An aspartate stood out on the target, a pentapeptide repeat-containing protein from unclassified Candidatus Peregrinibacteria, as the only acidic residue in an otherwise largely hydrophobic or uncharged site. All structures and binding outcomes here were computed, and none was measured.

Target sequence, possibly a single domain: MDVDAFIKFIETNDVLTGKFEFCRNEDLMDLDFVNKRFVDFELRGGDYASGSFINCTFDRVLFKDLTLVGVSFGNCDFIDCKLSNVESDFSLSNCRIGHFTTTQESF

Starting minibinder, 66 residues: QETYHVKILPPFKNDDGEPMAPLLGINEDGEVLIFVEGEILNSLDELEEKYKDNPDIQKAVELARQ

A model of the two together, with the target as the first chain:
């Protein structure tokens, strides 16, 4: 997936759904996502370090094989989300977290 | 509302054999929230006691206290 196309897709839509895949170390660092609603959204791969999600909703979102180190989530809602093979740490400020699962694949 | 610094703890296998991992949140005052299997626990001691028969959770709790 082309990073620039992905960023344009995010920027041009307020409600986001789909399946997106990058190499784990793909440079998606320092990105800011504001006022977005992710619904039935799969994000596989990418390094999002030092970025932010502000005033976002994550409804049935999968974060897989990616890095969230130093990512900030502010005023976000998480509903039925899943983390799989995700690097932490990240911060949550004024977030609501509903049913939330985390898995780690074994080798 | 408060800011929690969140770590994903090492996974454990639930009753269905699926690898699940608790989320450990700690705020600036040292207060703890733990998200596990759709529930919120308020301390590592509570996590330790609730999952006392699960060796993987006990190991995760031990590591989190370091």
């Amino acid at each position: 997936m082309d990073v620039d196309a992905f960023i344009k897709f995010i920027e041009t839509n307020d409600v986001l759904t789909g399946k997106f895949e990058f190499c784990r170390n793909e440079d998606l660092m320092d990105l800011d996502f504001v006022n977005k609603r992710f619904v039935d959204f799969e994000l596989r791969g990418g390094d999002y370090a030092s970025g932010s999600f502000i005033n976002c909703t994550f409804d049935r979102v999968l974060f897989k094989d990616l890095t969230l180190v130093g990512v900030s989530f502010g005023n976000c809602d998480f509903i039925d989300c899943k983390l799989s093979n995700v690097e932490s740490d990240f911060s949550l400020s004024n977030c609501r977290i509903g049913h939330f699962t985390t898995t780690q694949e074994s080798f | 509302q408060e800011t929690y610094h969140v770590k994903i703890l090492p996974p454990f296998k639930n009753d269905d054999g699926e690898p699940m991992a608790p989320l450990l949140g700690i705020n600036e005052d040292g207060e703890v929230l733990i998200f596990v299997e759709g529930e919120i626990l308020n301390s590592l001691d509570e996590l330790e006691e609730k999952y006392k028969d699960n060796p993987d959770i006990q190991k995760a709790v031990e590591l989190a206290r370091q």

The binder's first strand paired with target Phe90 and Leu92 through backbone hydrogen bonds, while binder Leu23 and Phe35 rested on target Phe100 and Ile97. Each step made one mutation in the template, meaning the best design so far, and was judged against it.

Step 1 made p.Ala21His in a binder loop, where alanine shared a backbone hydrogen bond with target Thr102. For this mutation, predicted binding was lower, and the template stayed. No reliable pose emerged; the ring may have been too bulky so near the target backbone.

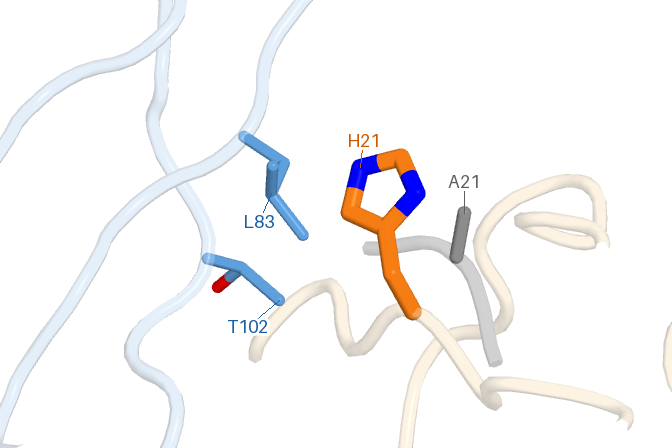
p.Ala21His beside target Leu83 and Thr102, with the old side chain gray, the new one orange and target residues blue. Dashes in these pictures mark polar contacts in a single prediction; the description keeps to bonds found in a majority of the models.

In step 2, p.Leu23Lys replaced a fourth-strand leucine lying against target Phe100. The resulting binder was predicted to bind more loosely than the template. It could not be placed confidently, plausibly because a charge suited this hydrophobic surface poorly.

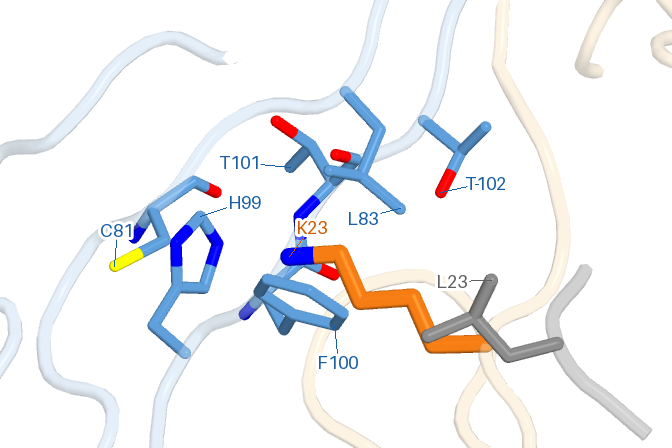
p.Leu23Lys laid onto the earlier pose, near target Leu83, Phe100 and Thr102.

Step 3, p.Ala21Leu, returned to the alanine bonded to the backbone of target Thr102. The mutation was expected to leave the binder holding less tightly. The pose was again uncertain. Leucine and histidine both reach well beyond alanine, which suggested limited room.

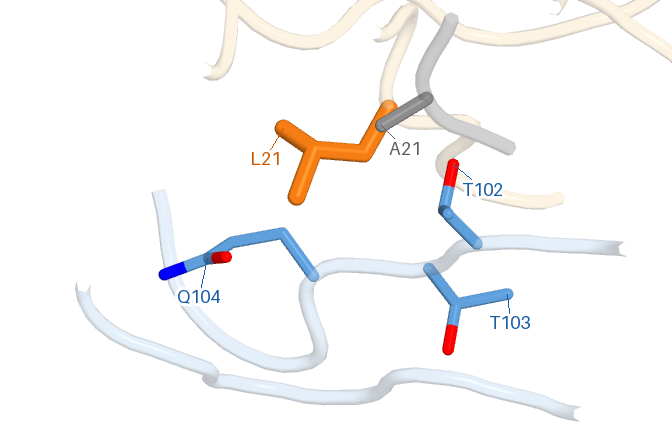
p.Ala21Leu near target Thr102, Thr103 and Gln104.

Step 4 tried p.Gln1His at the binder's amino terminus, where glutamine leaned on target Asn94. Predicted binding held about steady, and the template was kept. Histidine found no lasting target contact, so the original one probably mattered little.

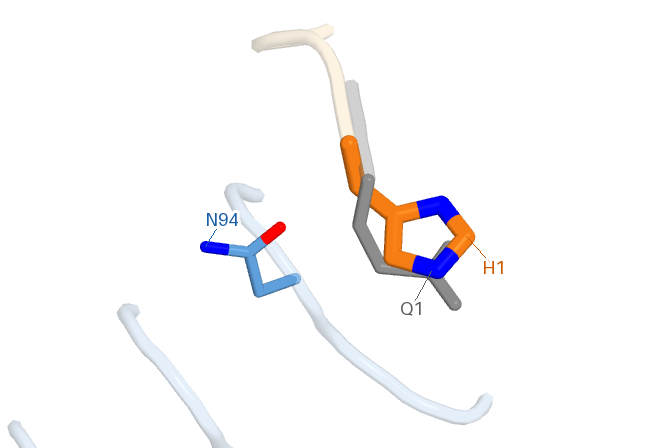
p.Gln1His beside target Asn94.

In step 5, p.Pro19Asp changed a third-strand proline that only grazed target Thr103 and Gln104. The variant was predicted to bind about as tightly as the template and was not adopted. It lacked a dependable pose, so no contacts could explain the tie.

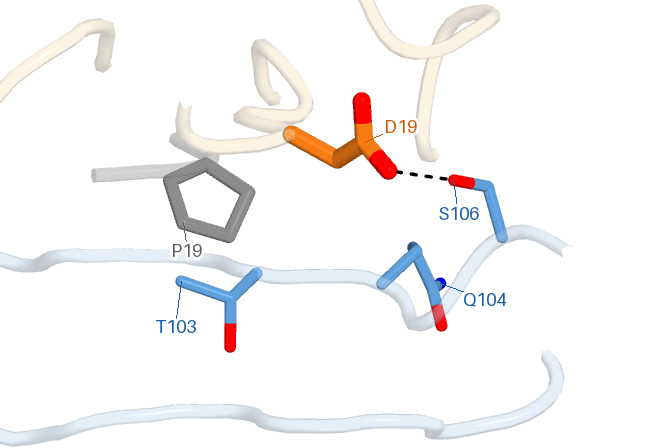
p.Pro19Asp near target Thr103, Gln104 and Ser106.

Step 6 introduced p.Leu23Phe at the leucine resting on target Phe100. By prediction, this left the binder gripping more tightly, and it became the template. The ring touched target Leu83 and Thr102 as well as Phe100, probably filling the hydrophobic patch more completely. Elsewhere, binder Lys7 gained a salt bridge to target Asp89, binder Pro19 a backbone hydrogen bond to target Gln104, and binder Leu33 contact with target Ile97. Binder Ile8 lost target Val86.

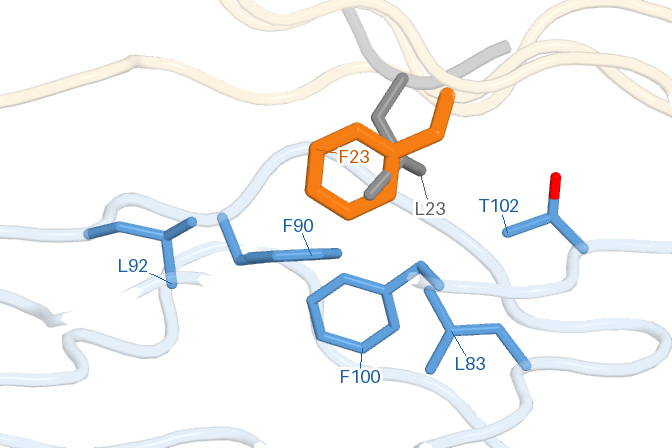
p.Leu23Phe among target Leu83, Phe90, Leu92, Phe100 and Thr102.

Step 7 made p.Tyr4Gln in the first strand, where tyrosine was hydrogen-bonded, backbone to backbone, with target Leu92. Computed binding was much lower, and no trustworthy pose remained. Glutamine could make the same bond, so the contacts did not explain this. Perhaps the ring had supported the binder's own strand.

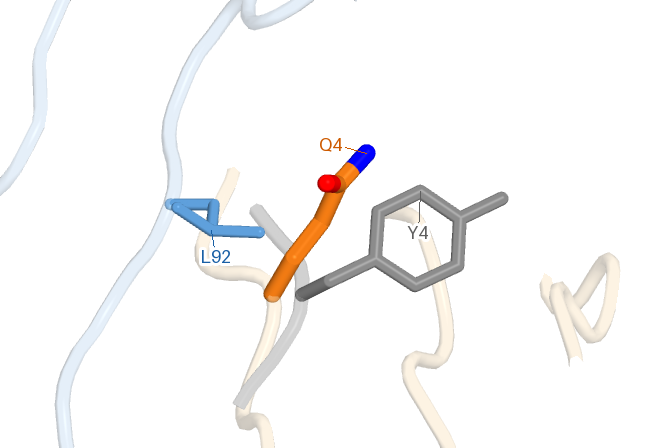
p.Tyr4Gln beside target Leu92.

In step 8, p.Lys7Tyr replaced the first-strand lysine that lay against target Asp89 in a salt bridge. The resulting binder was predicted to be far looser than the template. Its placement was unresolved, and the likely cost was the charge pair, which neutral tyrosine cannot form.

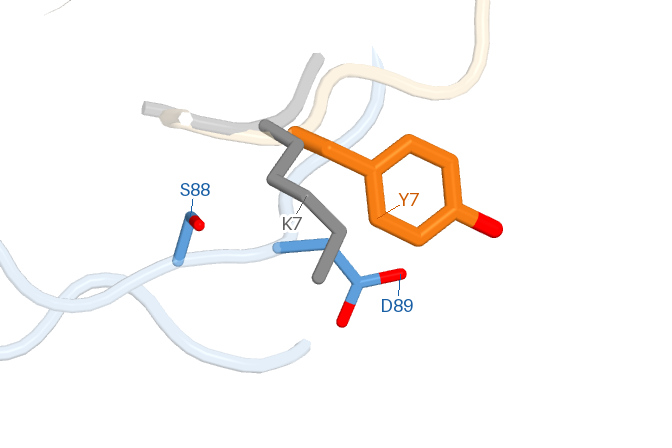
p.Lys7Tyr near target Ser88 and Asp89.

Step 9, p.Phe23Arg, exchanged the ring that covered target Leu83, Phe100 and Thr102. The mutation was expected to leave the binder attached much less tightly. No convincing pose was found. As with lysine here, burying a charge among nonpolar side chains was probably too costly.

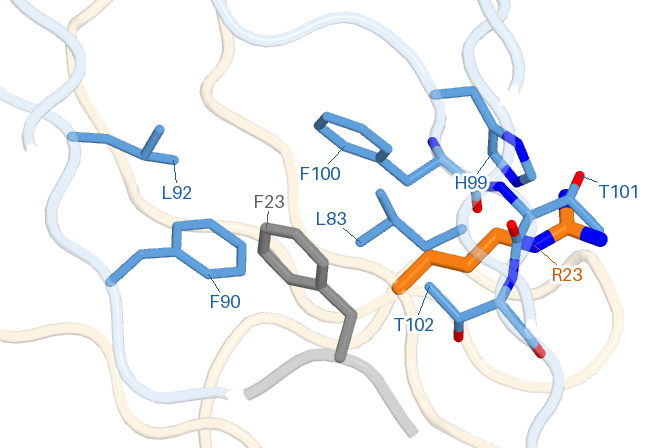
p.Phe23Arg laid onto the earlier pose, near target Leu83, Phe90, Leu92 and Phe100.

Step 10 tried p.Ala21Val. In the current template, this alanine hydrogen-bonded through its backbone to target Thr102 and touched target Thr103 and Gln104. Predicted binding was higher, and the variant became the template. The pose shifted, so that valine paired with the backbone of target Phe100 and nestled against Phe100, Thr101 and Thr102.

Binder His5 gained a hydrogen bond to target Asp89, and binder Ile8 recovered target Val86. Binder Glu2 lost its backbone bond to target Asn94, while binder Pro11 and Pro19 let go of target Gln104. Compact, beta-branched valine favors an extended backbone and may have suited strand pairing better than histidine or leucine, although those were tested before binder Phe23 was present.

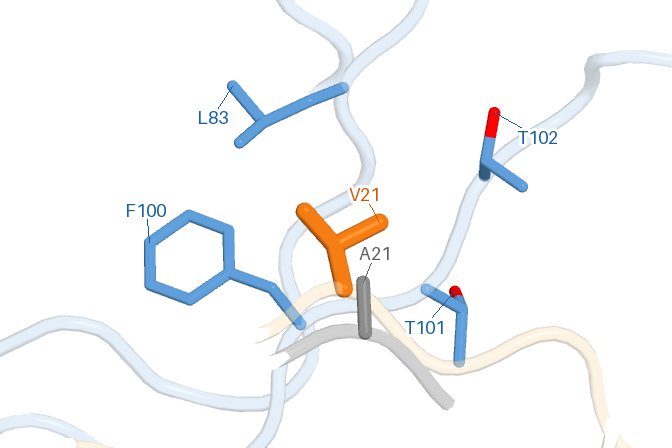
p.Ala21Val with the old binder laid onto the new pose, near target Leu83, Phe100, Thr101 and Thr102.

In step 11, p.Pro11Phe altered a loop proline now sitting on target Thr102 and Phe107. The variant was predicted to be a looser binder than the template. Phenylalanine kept those partners and reached target Gln104 and Ser106, but binder Lys13 and Pro19 lost target Phe107. Proline's rigidity may have held the loop so that its neighbors could make contact.

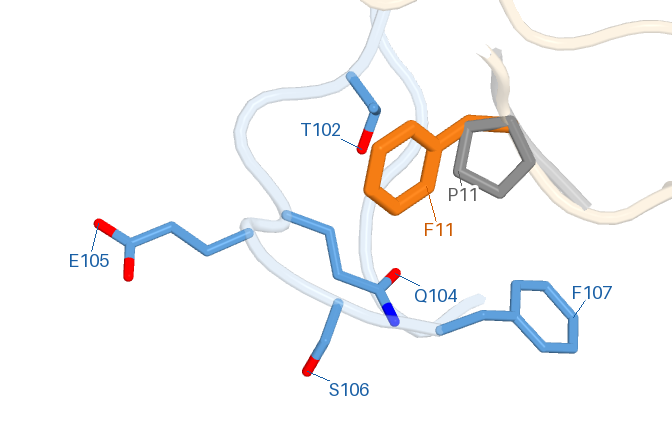
p.Pro11Phe near target Thr102, Gln104, Ser106 and Phe107.

Step 12 made p.Lys7His at the lysine salt-bridged to target Asp89. This was expected to leave the binder holding far less tightly, and no firm pose resulted. Shorter and mostly uncharged at neutral pH, histidine was probably a poor partner for the carboxylate.

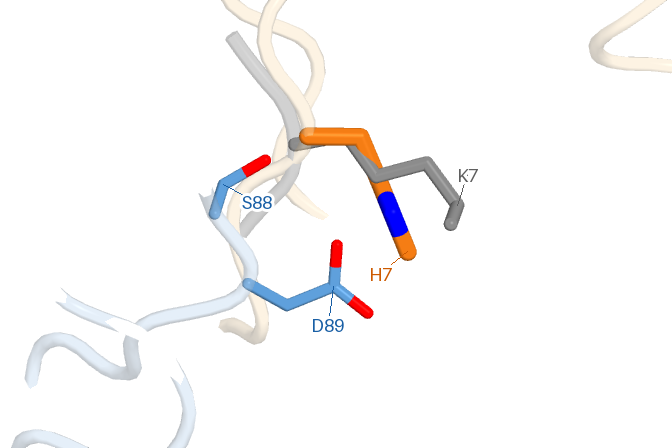
p.Lys7His near target Ser88 and Asp89.

Step 13 repeated p.Lys7Tyr on the template carrying Val21, where the lysine still paired with target Asp89. Predicted binding was again much lower, with no credible pose. The apparent need for a positive charge had survived the shift in pose.

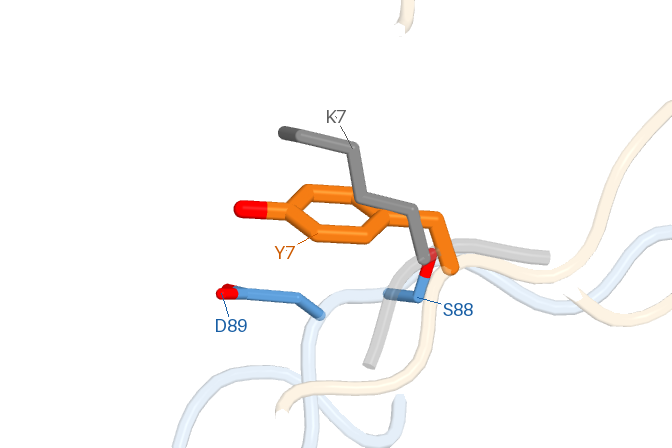
p.Lys7Tyr beside target Ser88 and Asp89.

In step 14, p.Pro11Leu replaced the proline touching target Thr102 and Phe107. The resulting binder was computed to be far looser than the template and could not be positioned reliably. Both hydrophobic replacements had fared worse, suggesting that proline's hold on loop shape mattered more than added nonpolar surface.

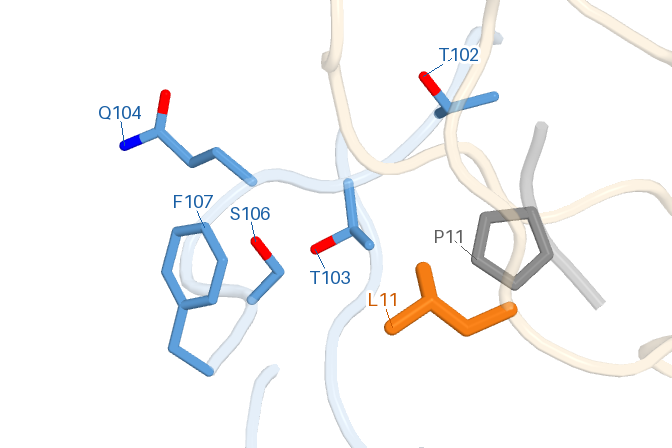
p.Pro11Leu near target Thr102, Gln104 and Phe107.

Step 15 tried p.Val6Ile in the first strand, where valine paired with the backbone of target Phe90 and lay against Phe90 and Leu92. The mutation was expected to leave the binder holding about as tightly, so the template stayed. Isoleucine reproduced those contacts, its extra carbon apparently tolerated but of little use.

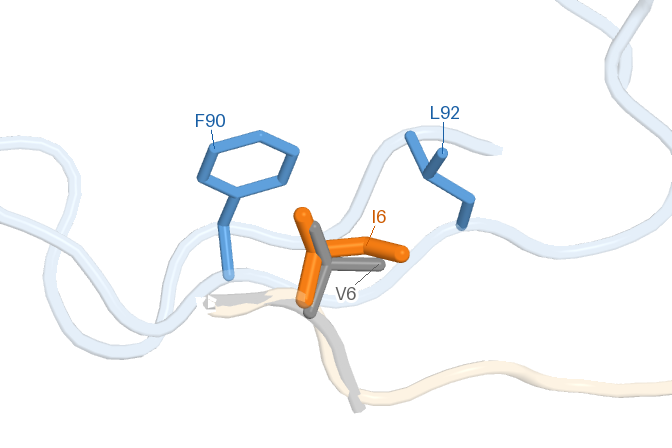
p.Val6Ile against target Phe90 and Leu92.

Step 16 introduced p.Gly38Asp at a loop glycine that merely brushed target Ile97, Gly98 and His99. Predicted binding was higher, and this became the template. Aspartate lay against target His99 and hydrogen-bonded to both its side chain and its backbone, probably anchoring the loop where glycine had no side chain to offer. Binder Val21 also gained target Leu83, while binder His5 lost target Asp89.

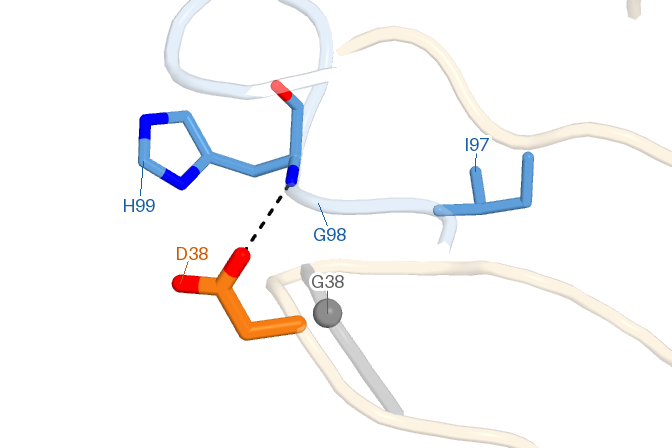
p.Gly38Asp near target Ile97, Gly98 and His99.

In step 17, p.Phe35Leu shrank a fifth-strand side chain that spanned target Leu92 and Ile97. The variant was predicted to bind more loosely than the template. Leucine kept only Ile97, and binder Met20, Val21 and Phe23 lost target Thr101, Leu83 and Ile97, respectively. The smaller side chain probably left the hydrophobic interface underfilled, loosening its neighbors.

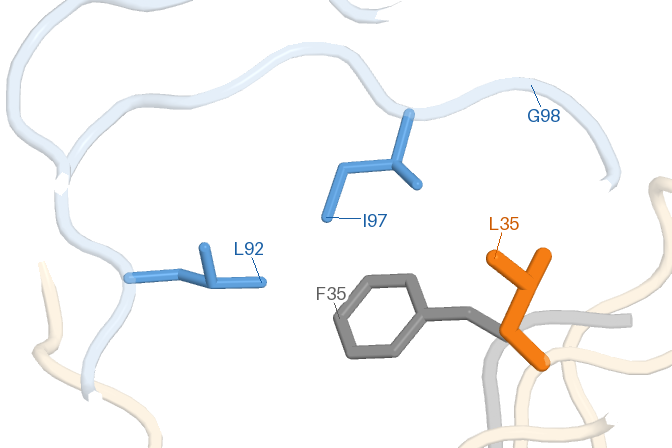
p.Phe35Leu near target Leu92, Ile97 and Gly98.

The best design overall was therefore p.Ala21Val/p.Leu23Phe/p.Gly38Asp. It had a confidently modelled interface and was predicted to bind far better than the starting design.

Final sequence: QETYHVKILPPFKNDDGEPMVPFLGINEDGEVLIFVEDEILNSLDELEEKYKDNPDIQKAVELARQ

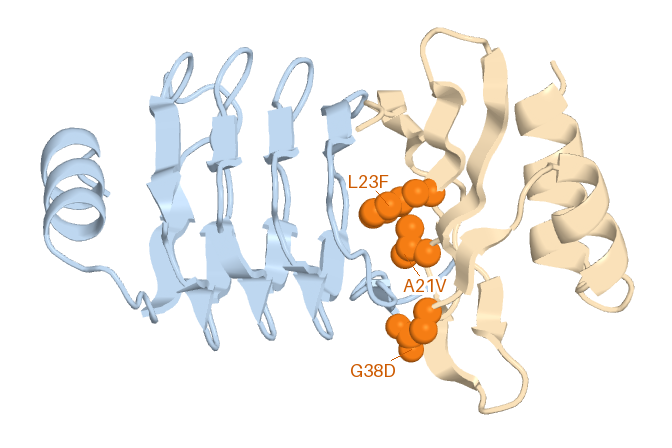
The final complex, with the target pale blue, the binder pale orange and the side chains that differ from the start as orange spheres.

The predictions favored a binder that paired backbones with two stretches of the target and filled the hydrophobic surface between them. Binder Tyr4 and Val6 bonded to target Leu92 and Phe90, while binder Pro19 and Val21 bonded to target Thr102 and Phe100. Valine or isoleucine suited binder position 6, and compact valine suited position 21. Phenylalanine was preferred at binder position 23, against target Leu83, Phe90, Ile97 and Phe100, and at position 35, against target Leu92 and Ile97. Around this core, the models favored binder Lys7 opposite target Asp89, binder Asp38 at target His99, and binder Pro11 beside target Phe107.

In the binder, the predictions argued against positive charge at position 23, longer side chains at 21, a smaller one at 35, and giving up Tyr4, Pro11 or the charge of Lys7.